The target is methyl-coenzyme M reductase I operon protein D from Methanothermobacter thermautotrophicus.

Target sequence: MDVQIFPHRLLGADTTEKLLNRLEDISGVKRMVIHGQRLPPEDHPDRRIISVKGHEFELQVKTGRVLLEIEDEDTIADIKRVCEDLLPFGYDVTPGKYIRTQKTVTDEIKYGEDLDKVPEELIGLTDQNARLSERATIIKRKKEH

Starting minibinder sequence: SEYERDAKKILELVYEVPDPEIHSVEPDYPYPMLAIRFKLPRKNVSKKWLKKLEEIAKELGFDLNIYIDAEGKYLYVQLIKEFEKNQ

Backbone model:
């Protein structure tokens, strides 16, 4: 099952790094994906190398939400404890299915039950630029082969 | 400021929806970016209202992103506008 962490504020690089490291320590967390607004390569202080349990990568987004694949519902309490410590400005933690099978949320809102009837050229039209402005980053774990 | 004028216009539209939750309205200093994030009950949001939101985002130059929770009960909305550097 999956969980979405939706911070009430966009996260900077320091908070993103701390959050991912704390979440990596939770044994029930299997995969982590961050989504956020793309950052320009040279101008933004949050566009920098971060380290998650010794793995370095360039953070290229202002983190807007974090998606987690988890083992079971018991993992959610551990996730909430981490968020309570690191996200004092507020957050929402929502279980569901977000990774690999999620259609665009905008299309579901526009069309609801009629989504399957909508011509393909109309899918994603709510904001084409928003799709280009965001990036997903998969955080690989050493234990996942 | 331009940030305040843009935020006011967007928030006026947001408050047309019953029971909104405003999460943040923040500049990202020193980077010239304004981010507005809020949560709406899906049942209170019409297609007409979403069209108005899309139109004002386009008019003001905001990137608009809308996320729905897995149960489909809430909309998480983000508007981000980058301004010219050194204005």

All structures and binding outcomes here are computed predictions, and none has been checked by experiment.

## Variant 1

Does the binder with L64→K and I66→D outperform the starting design? No, predicted binding is on par.

Neither original side chain holds a steady contact. In a shifted pose, K64 lies against target Q37, while D66 hydrogen-bonds to target H35 and pairs with target R65. Packing against target F6, R9 and L10 is reduced elsewhere, which may cancel these gains. The starting sequence remains the working design.

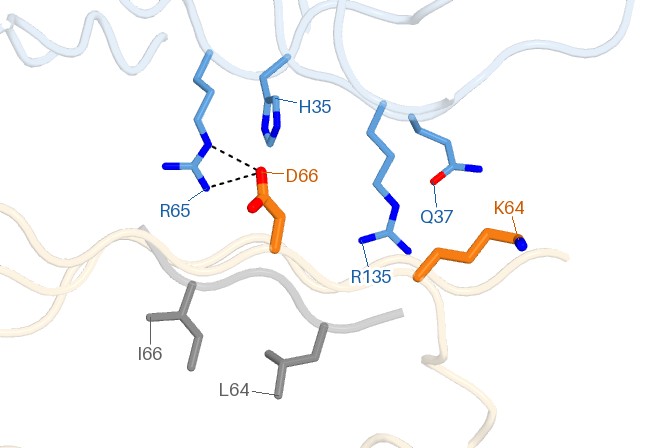
L64→K and I66→D near target H35, Q37 and R65, with old side chains gray, new ones orange and target residues blue. Only one of the repeated predictions is pictured each time, with dashes for its possible hydrogen bonds; only those that persist from model to model count as bonds in the text.

## Variant 2

What do E26→Q and Q78→R do to affinity? They lower it in the prediction, and neither is kept.

Binder E26 forms a salt bridge with target R9, whereas neutral Q26 turns to target L10. R78 replaces a hydrogen bond to target E134 with a salt bridge and also reaches target Q37 and S133. The new charge pair may not repay the lost one, though the two effects cannot be separated.

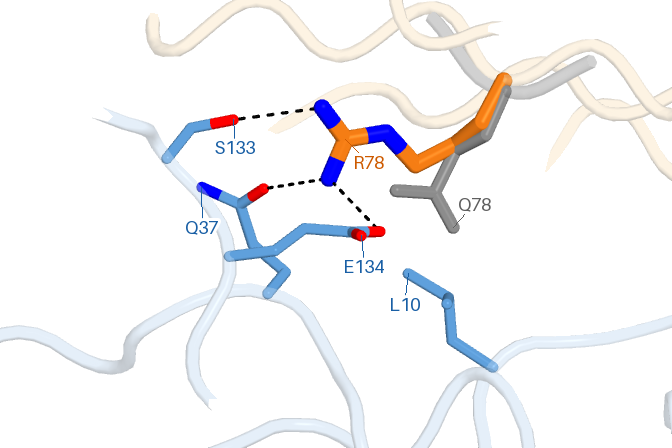
Q78→R with target Q37, S133 and E134.

## Variant 3

Would H23→F and Y67→N loosen the binder's grip? No, its modelled grip tightens slightly.

Binder H23 rests on target H8, and phenylalanine covers both H8 and F6, plausibly a better match for this aromatic patch. The smaller N67 gives up target F6 and E134 but adds a hydrogen bond to target R65. Either substitution could be responsible, and both enter the working design.

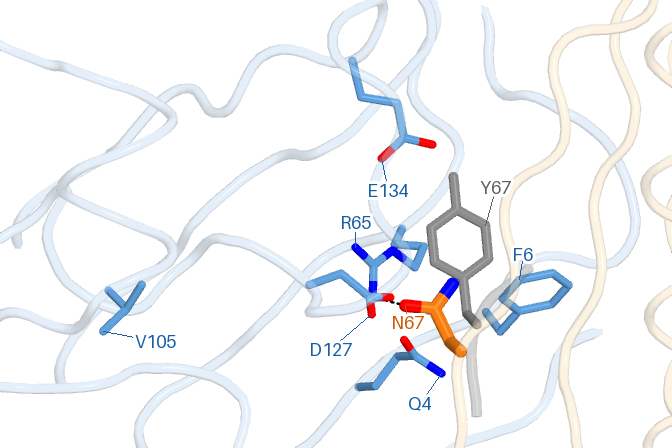
Y67→N with target F6, R65 and E134.

## Variant 4

Is it correct that Y31→N with N67→Y outperforms the working design? No, the two are predicted to bind about equally well.

In its loop, N31 keeps tyrosine's contact with target H44 and adds a hydrogen bond to it. The restored Y67 regains target F6 and E134 but loses the hydrogen bond to target R65. This looks like an even trade, and neither substitution is carried forward.

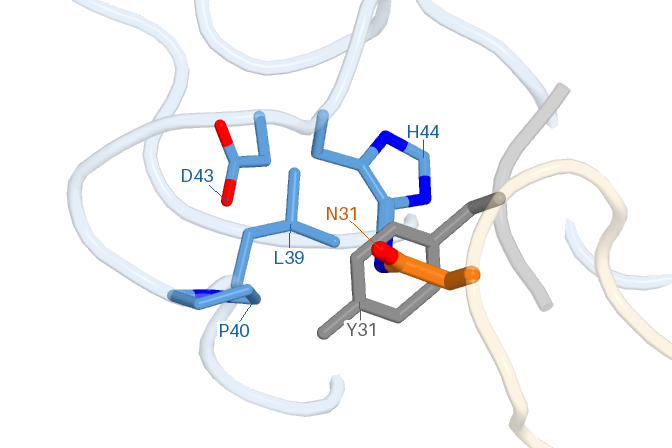
Y31→N beside target P40, D43 and H44.

## Variant 5

How do Y31→D and L40→V affect affinity? Computed affinity falls, so both are dropped.

D31 abandons the tyrosine's packing on target H44. It forms a salt bridge with target K62 but also approaches target D46, which may repel it, and binder D28 loses its hydrogen bond to H44. Binder position 40 has no lasting target contact in either form, although it could matter to the fold.

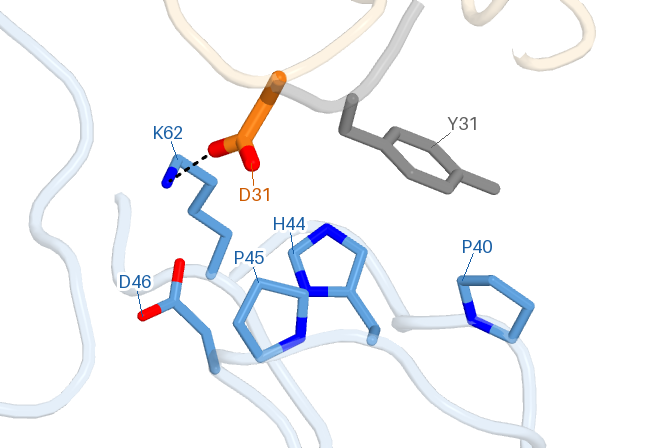
Y31→D among target H44, D46 and K62.

## Variant 6

If S24→W were made, would the binder lose grip? Yes, its predicted grip loosens greatly.

S24, on the binder's first strand, hydrogen-bonds to the backbone of target H8. With tryptophan, the complex cannot be modelled reliably. A likely reason is that serine fits close against the target's main chain, where a bulky ring has no room and cannot reproduce the bond. Serine stays.

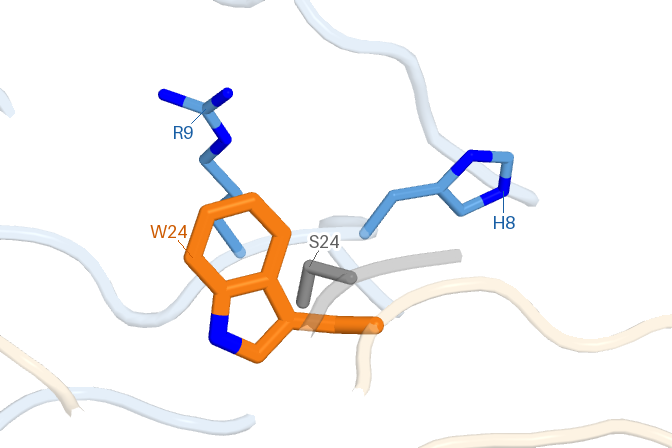
S24→W next to target H8 and R9.

## Variant 7

Do L64→E and I68→V improve on the working design? No, the pair underperforms in the prediction and is set aside.

Both positions are marginal. L64 grazes target N129 and R131, E64 grazes target S133, and either residue at 68 just reaches target Y98. These contacts explain little. The cost may come from a shift in pose, in which binder R37 and N67 lose their packing against target R9 and R65, respectively.

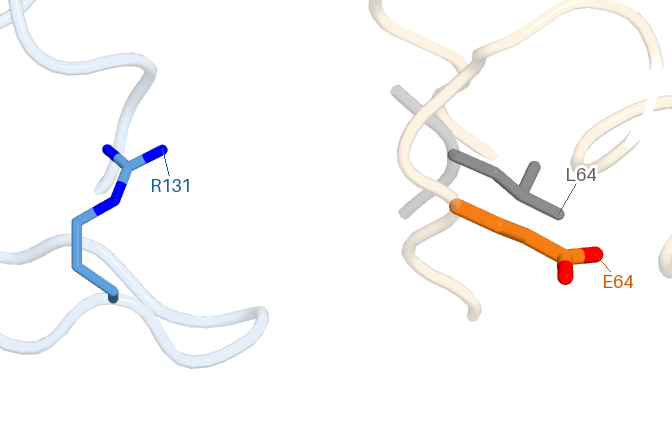
L64→E near target R131.

## Variant 8

What happens to affinity with V77→T and I80→V? Predicted affinity rises slightly, and both join the working design.

On the binder's fourth strand, position 77 only brushes target F6 before and after. The shorter V80 keeps isoleucine's contact with target Q37 and gives up target L10, while binder D63 gains packing against target A130. These small changes offer no clear explanation for the gain.

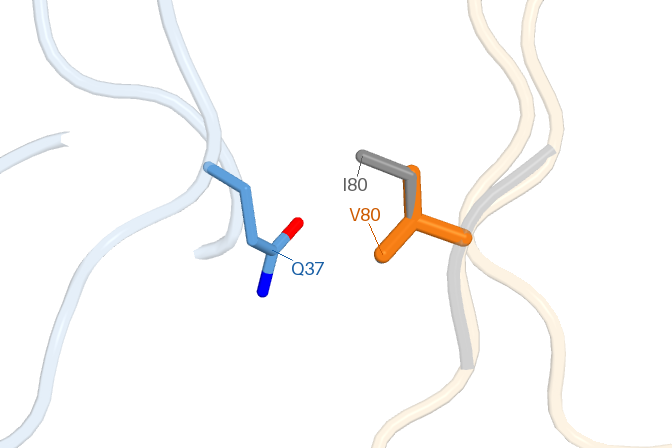
I80→V beside target Q37.

## Variant 9

Would M33→F and N44→Y weaken the binder's hold? Yes, its hold is expected to weaken, and neither is kept.

M33, on the second strand, skims target L10, Q37 and K62, while F33 presses against target Q37 and L39. Binder position 44 makes no steady contact either way. The added bulk may disturb its neighbours, since binder D28 loses its hydrogen bond to target H44 and binder N67 its packing against target R65.

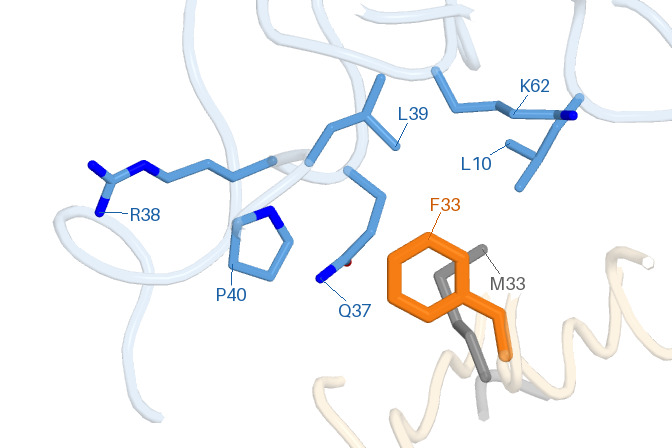
M33→F among target L10, Q37, L39 and K62.

## Variant 10

Does A70→S with T77→V outperform the working design? No, computed performance is level, so the working design stands.

A70 lies against target P95 and shares a backbone hydrogen bond with it. S70 also bonds to that backbone but rests on target G96, an apparently equivalent arrangement. Position 77 still only brushes target F6, and the result hints that threonine is not essential there.

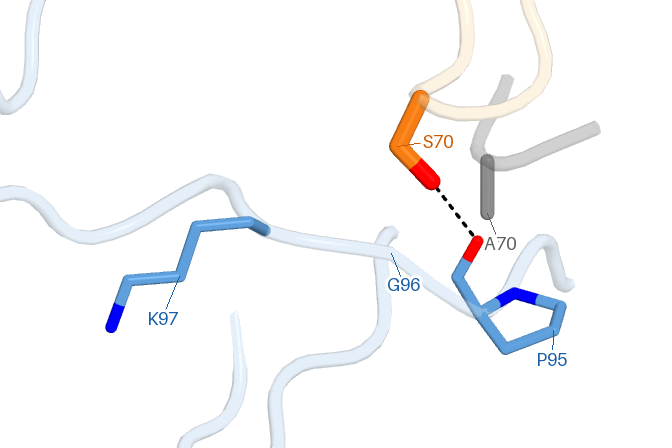
A70→S alongside target P95, G96 and K97.

## Variant 11

What does D69→R do to affinity? It raises predicted affinity and becomes part of the working design.

D69, in a binder loop, rests against target T94, whereas arginine only grazes target R100 and T106. The benefit therefore seems indirect. The pose shifts, binder D63 gains a hydrogen bond to target Q37, and binder N65 and Y76 both gain hydrogen bonds to target R65.

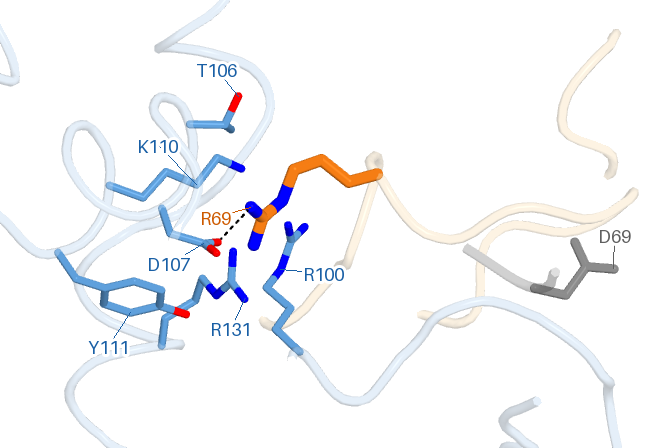
D69→R near target R100, T106 and D107.

## Variant 12

With F23→N and E82→A, would the binder lose grip? Yes, the predicted loss is large, and both are discarded.

Binder F23 covers target F6 and H8, while E82 scarcely reaches target P40. The variant yields no dependable bound structure. Losing the aromatic ring is the likelier cause, given how little E82 contacts, but this pair cannot establish that.

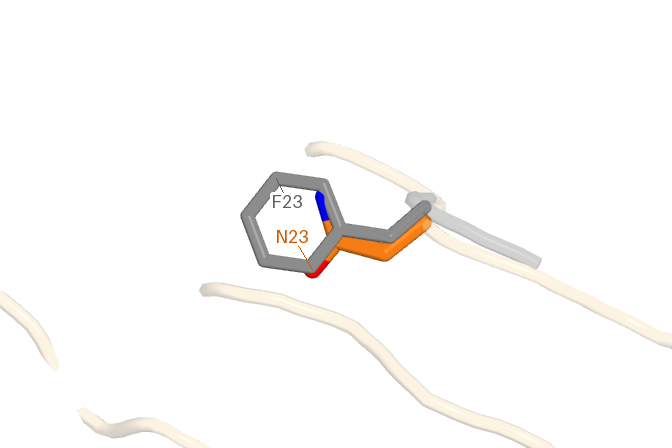
F23→N, with the previous binder overlaid on the new pose.

## Variant 13

Is F23→Q with K51→M better than the working design? No, it is predicted to be far worse and is not adopted.

Glutamine removes the ring that lies on target F6 and H8, and again the binder cannot be placed with confidence. K51, on the binder's second helix, has no steady target contact to lose, so suspicion falls on position 23.

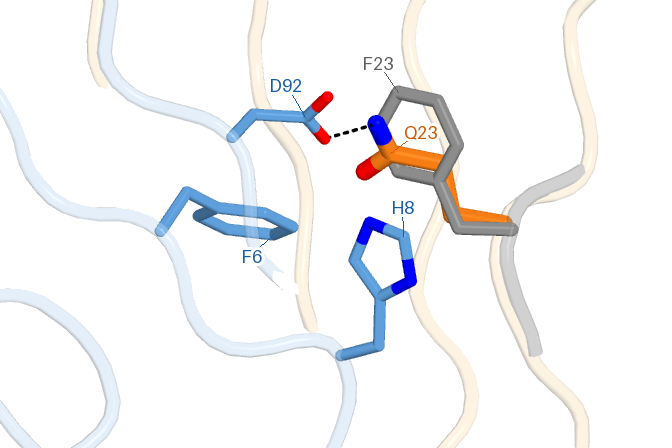
F23→Q with target F6, H8 and D92.

## Variant 14

What does F23→Q alone do to affinity? It lowers computed affinity sharply, so F23 stays.

Even with binder K51 intact, no reliable pose emerges, which shows that this substitution suffices for the loss. Histidine and phenylalanine both support a modelled complex, while variants bearing either amide do not. Target F6 and H8 appear to need a flat ring against them.

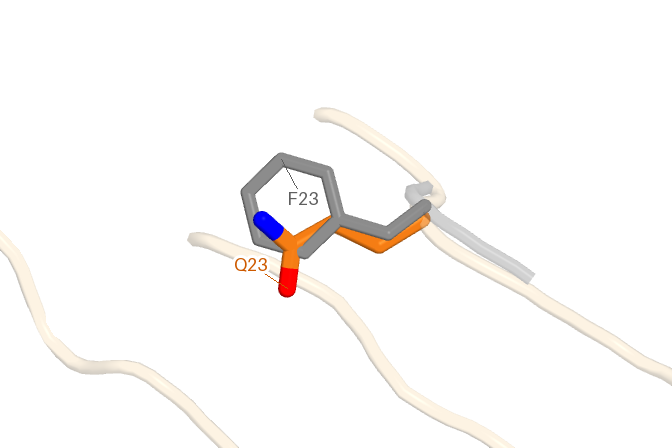
F23→Q alone, with the previous binder overlaid on the new pose.

## Variant 15

Would N65→H and R69→Q loosen the grip? Probably, though the prediction leaves some doubt. Neither is kept.

Binder N65 hydrogen-bonds to target R65 and E134. Histidine keeps E134 and adds target Q37 and S133, but releases R65. Q69 engages target Y98 and the K97 backbone, where arginine made only glancing contacts nearby. As the pose shifts, binder Y76 also loses its bond to target R65, suggesting that the new contacts do not make up for those to R65.

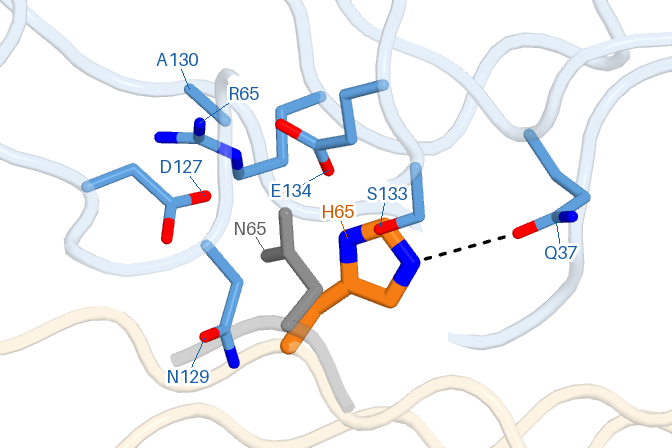
N65→H among target Q37, R65, S133 and E134.

## Variant 16

Do R69→G and V80→H outperform the working design? No, they underperform in the model and are left out.

Like arginine, G69 only skims the target, around K97, Y98 and R100. H80 retains valine's packing against target Q37 and adds a hydrogen bond to target K143. However, the pose moves, breaking the bonds from binder D63 to target Q37 and from binder N65 to target R65. Both arrived with R69, so their loss may explain the decline.

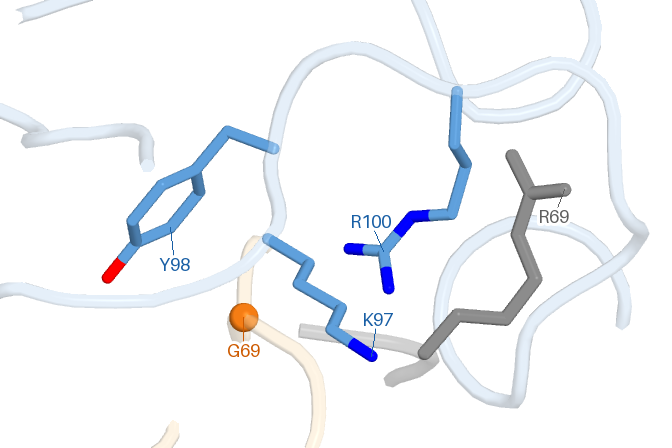
R69→G near target K97, Y98 and R100.

## Variant 17

How does affinity respond to K51→Y and D63→S? It is predicted to drop, and the working design is unchanged.

On the third strand, D63 hydrogen-bonds to target Q37, while the shorter serine bonds to target S133. Y51 gives a previously unengaged helix position packing and a backbone hydrogen bond at target I109. Either the lost Q37 bond or the accompanying shift in pose could outweigh that addition.

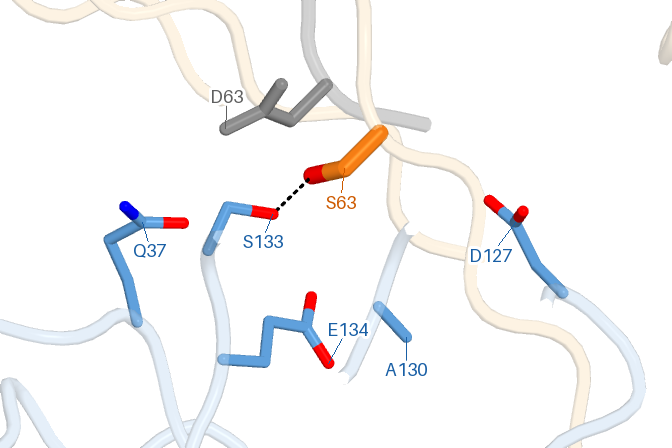
D63→S with target Q37, A130 and S133.

## Variant 18

If E71→L were made, would the binder's hold slacken? Yes, severely in the prediction, so E71 stays.

This loop glutamate only lightly touches target K97 and Y98, yet leucine leaves no trustworthy bound pose. The contacts do not explain so large an effect. Longer-range attraction to target K97, or a need for a polar residue in the loop, are possibilities.

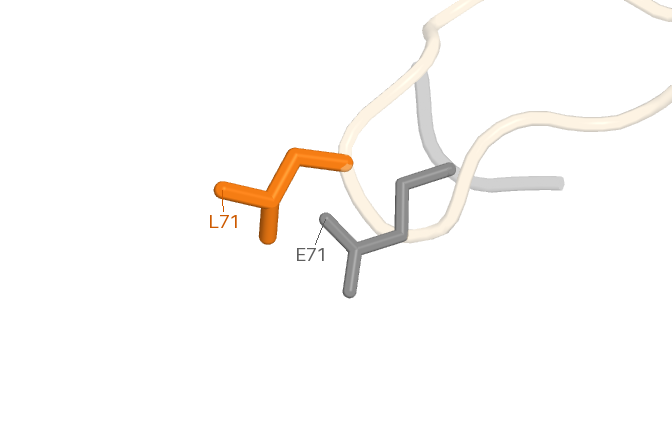
E71→L, with the previous binder overlaid on the new pose.

## Variant 19

Is it correct that Y31→S with V80→Q outperforms the working design? No, its predicted binding is far poorer, and neither is retained.

S31 still meets target H44 but loses the tyrosine's contact with target P40. Q80 keeps valine's packing against target Q37 and adds hydrogen bonds to target Q37 and E134. In the shifted pose, binder D63 loses its bond to Q37, perhaps through competition with Q80, and binder A35 and R37 come off target L10. These losses plausibly outweigh the new bonds.

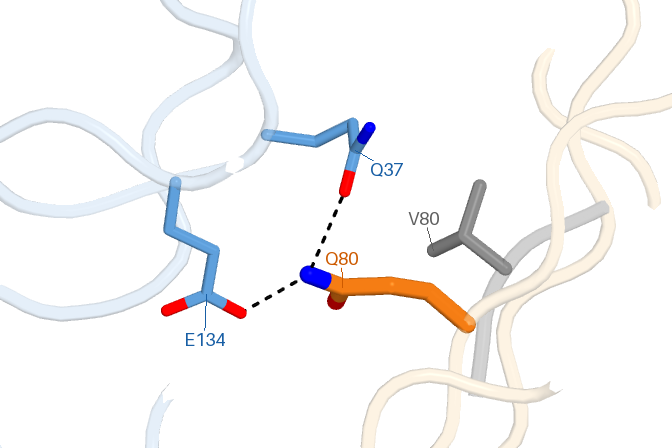
V80→Q beside target Q37 and E134.

## What the target wants

The best design is variant 11, which carries H23→F, Y67→N, D69→R, V77→T and I80→V. It has a confidently modelled interface and is predicted to bind far better than the start.

Final sequence: SEYERDAKKILELVYEVPDPEIFSVEPDYPYPMLAIRFKLPRKNVSKKWLKKLEEIAKELGFDLNINIRAEGKYLYTQLVKEFEKNQ

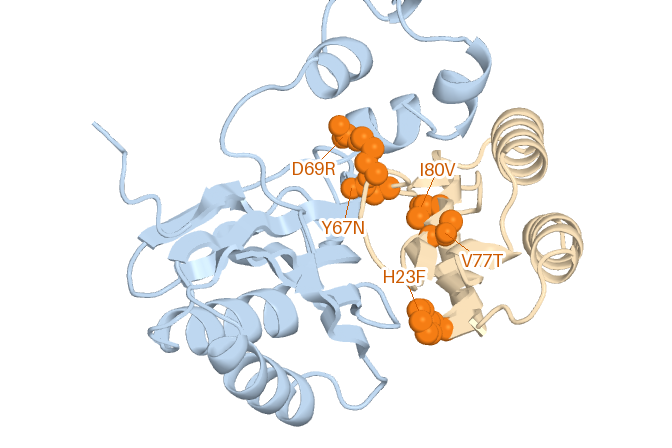
The final complex, with the target pale blue, the binder pale orange and side chains that differ from the start as orange spheres.

The predictions most clearly favor an aromatic ring at binder position 23, against target F6 and H8, and a small hydrogen-bonding residue at 24, against the H8 backbone. They also favor arginine over aspartate at 69, apparently for a pose in which binder D63 bonds to target Q37 and binder N65 and Y76 bond to target R65.

Around these, the favored design matches charges: binder E26, D28 and K39 pair with target R9, K62 and D92, respectively. Binder R37 spans target F6, R9, L10 and G64, and binder Y76 lies on target F6 and D92, though none of these five binder residues is tested alone. Paired substitutions tentatively support keeping Y31 against target P40 and H44, and a compact nonpolar residue at 80 against target Q37.

The predictions disfavor an amide at binder position 23, tryptophan at 24 and leucine at 71, and less certainly an acid at 31, near target D46. Extra contacts tend to bring no predicted benefit when they come at the expense of established ones.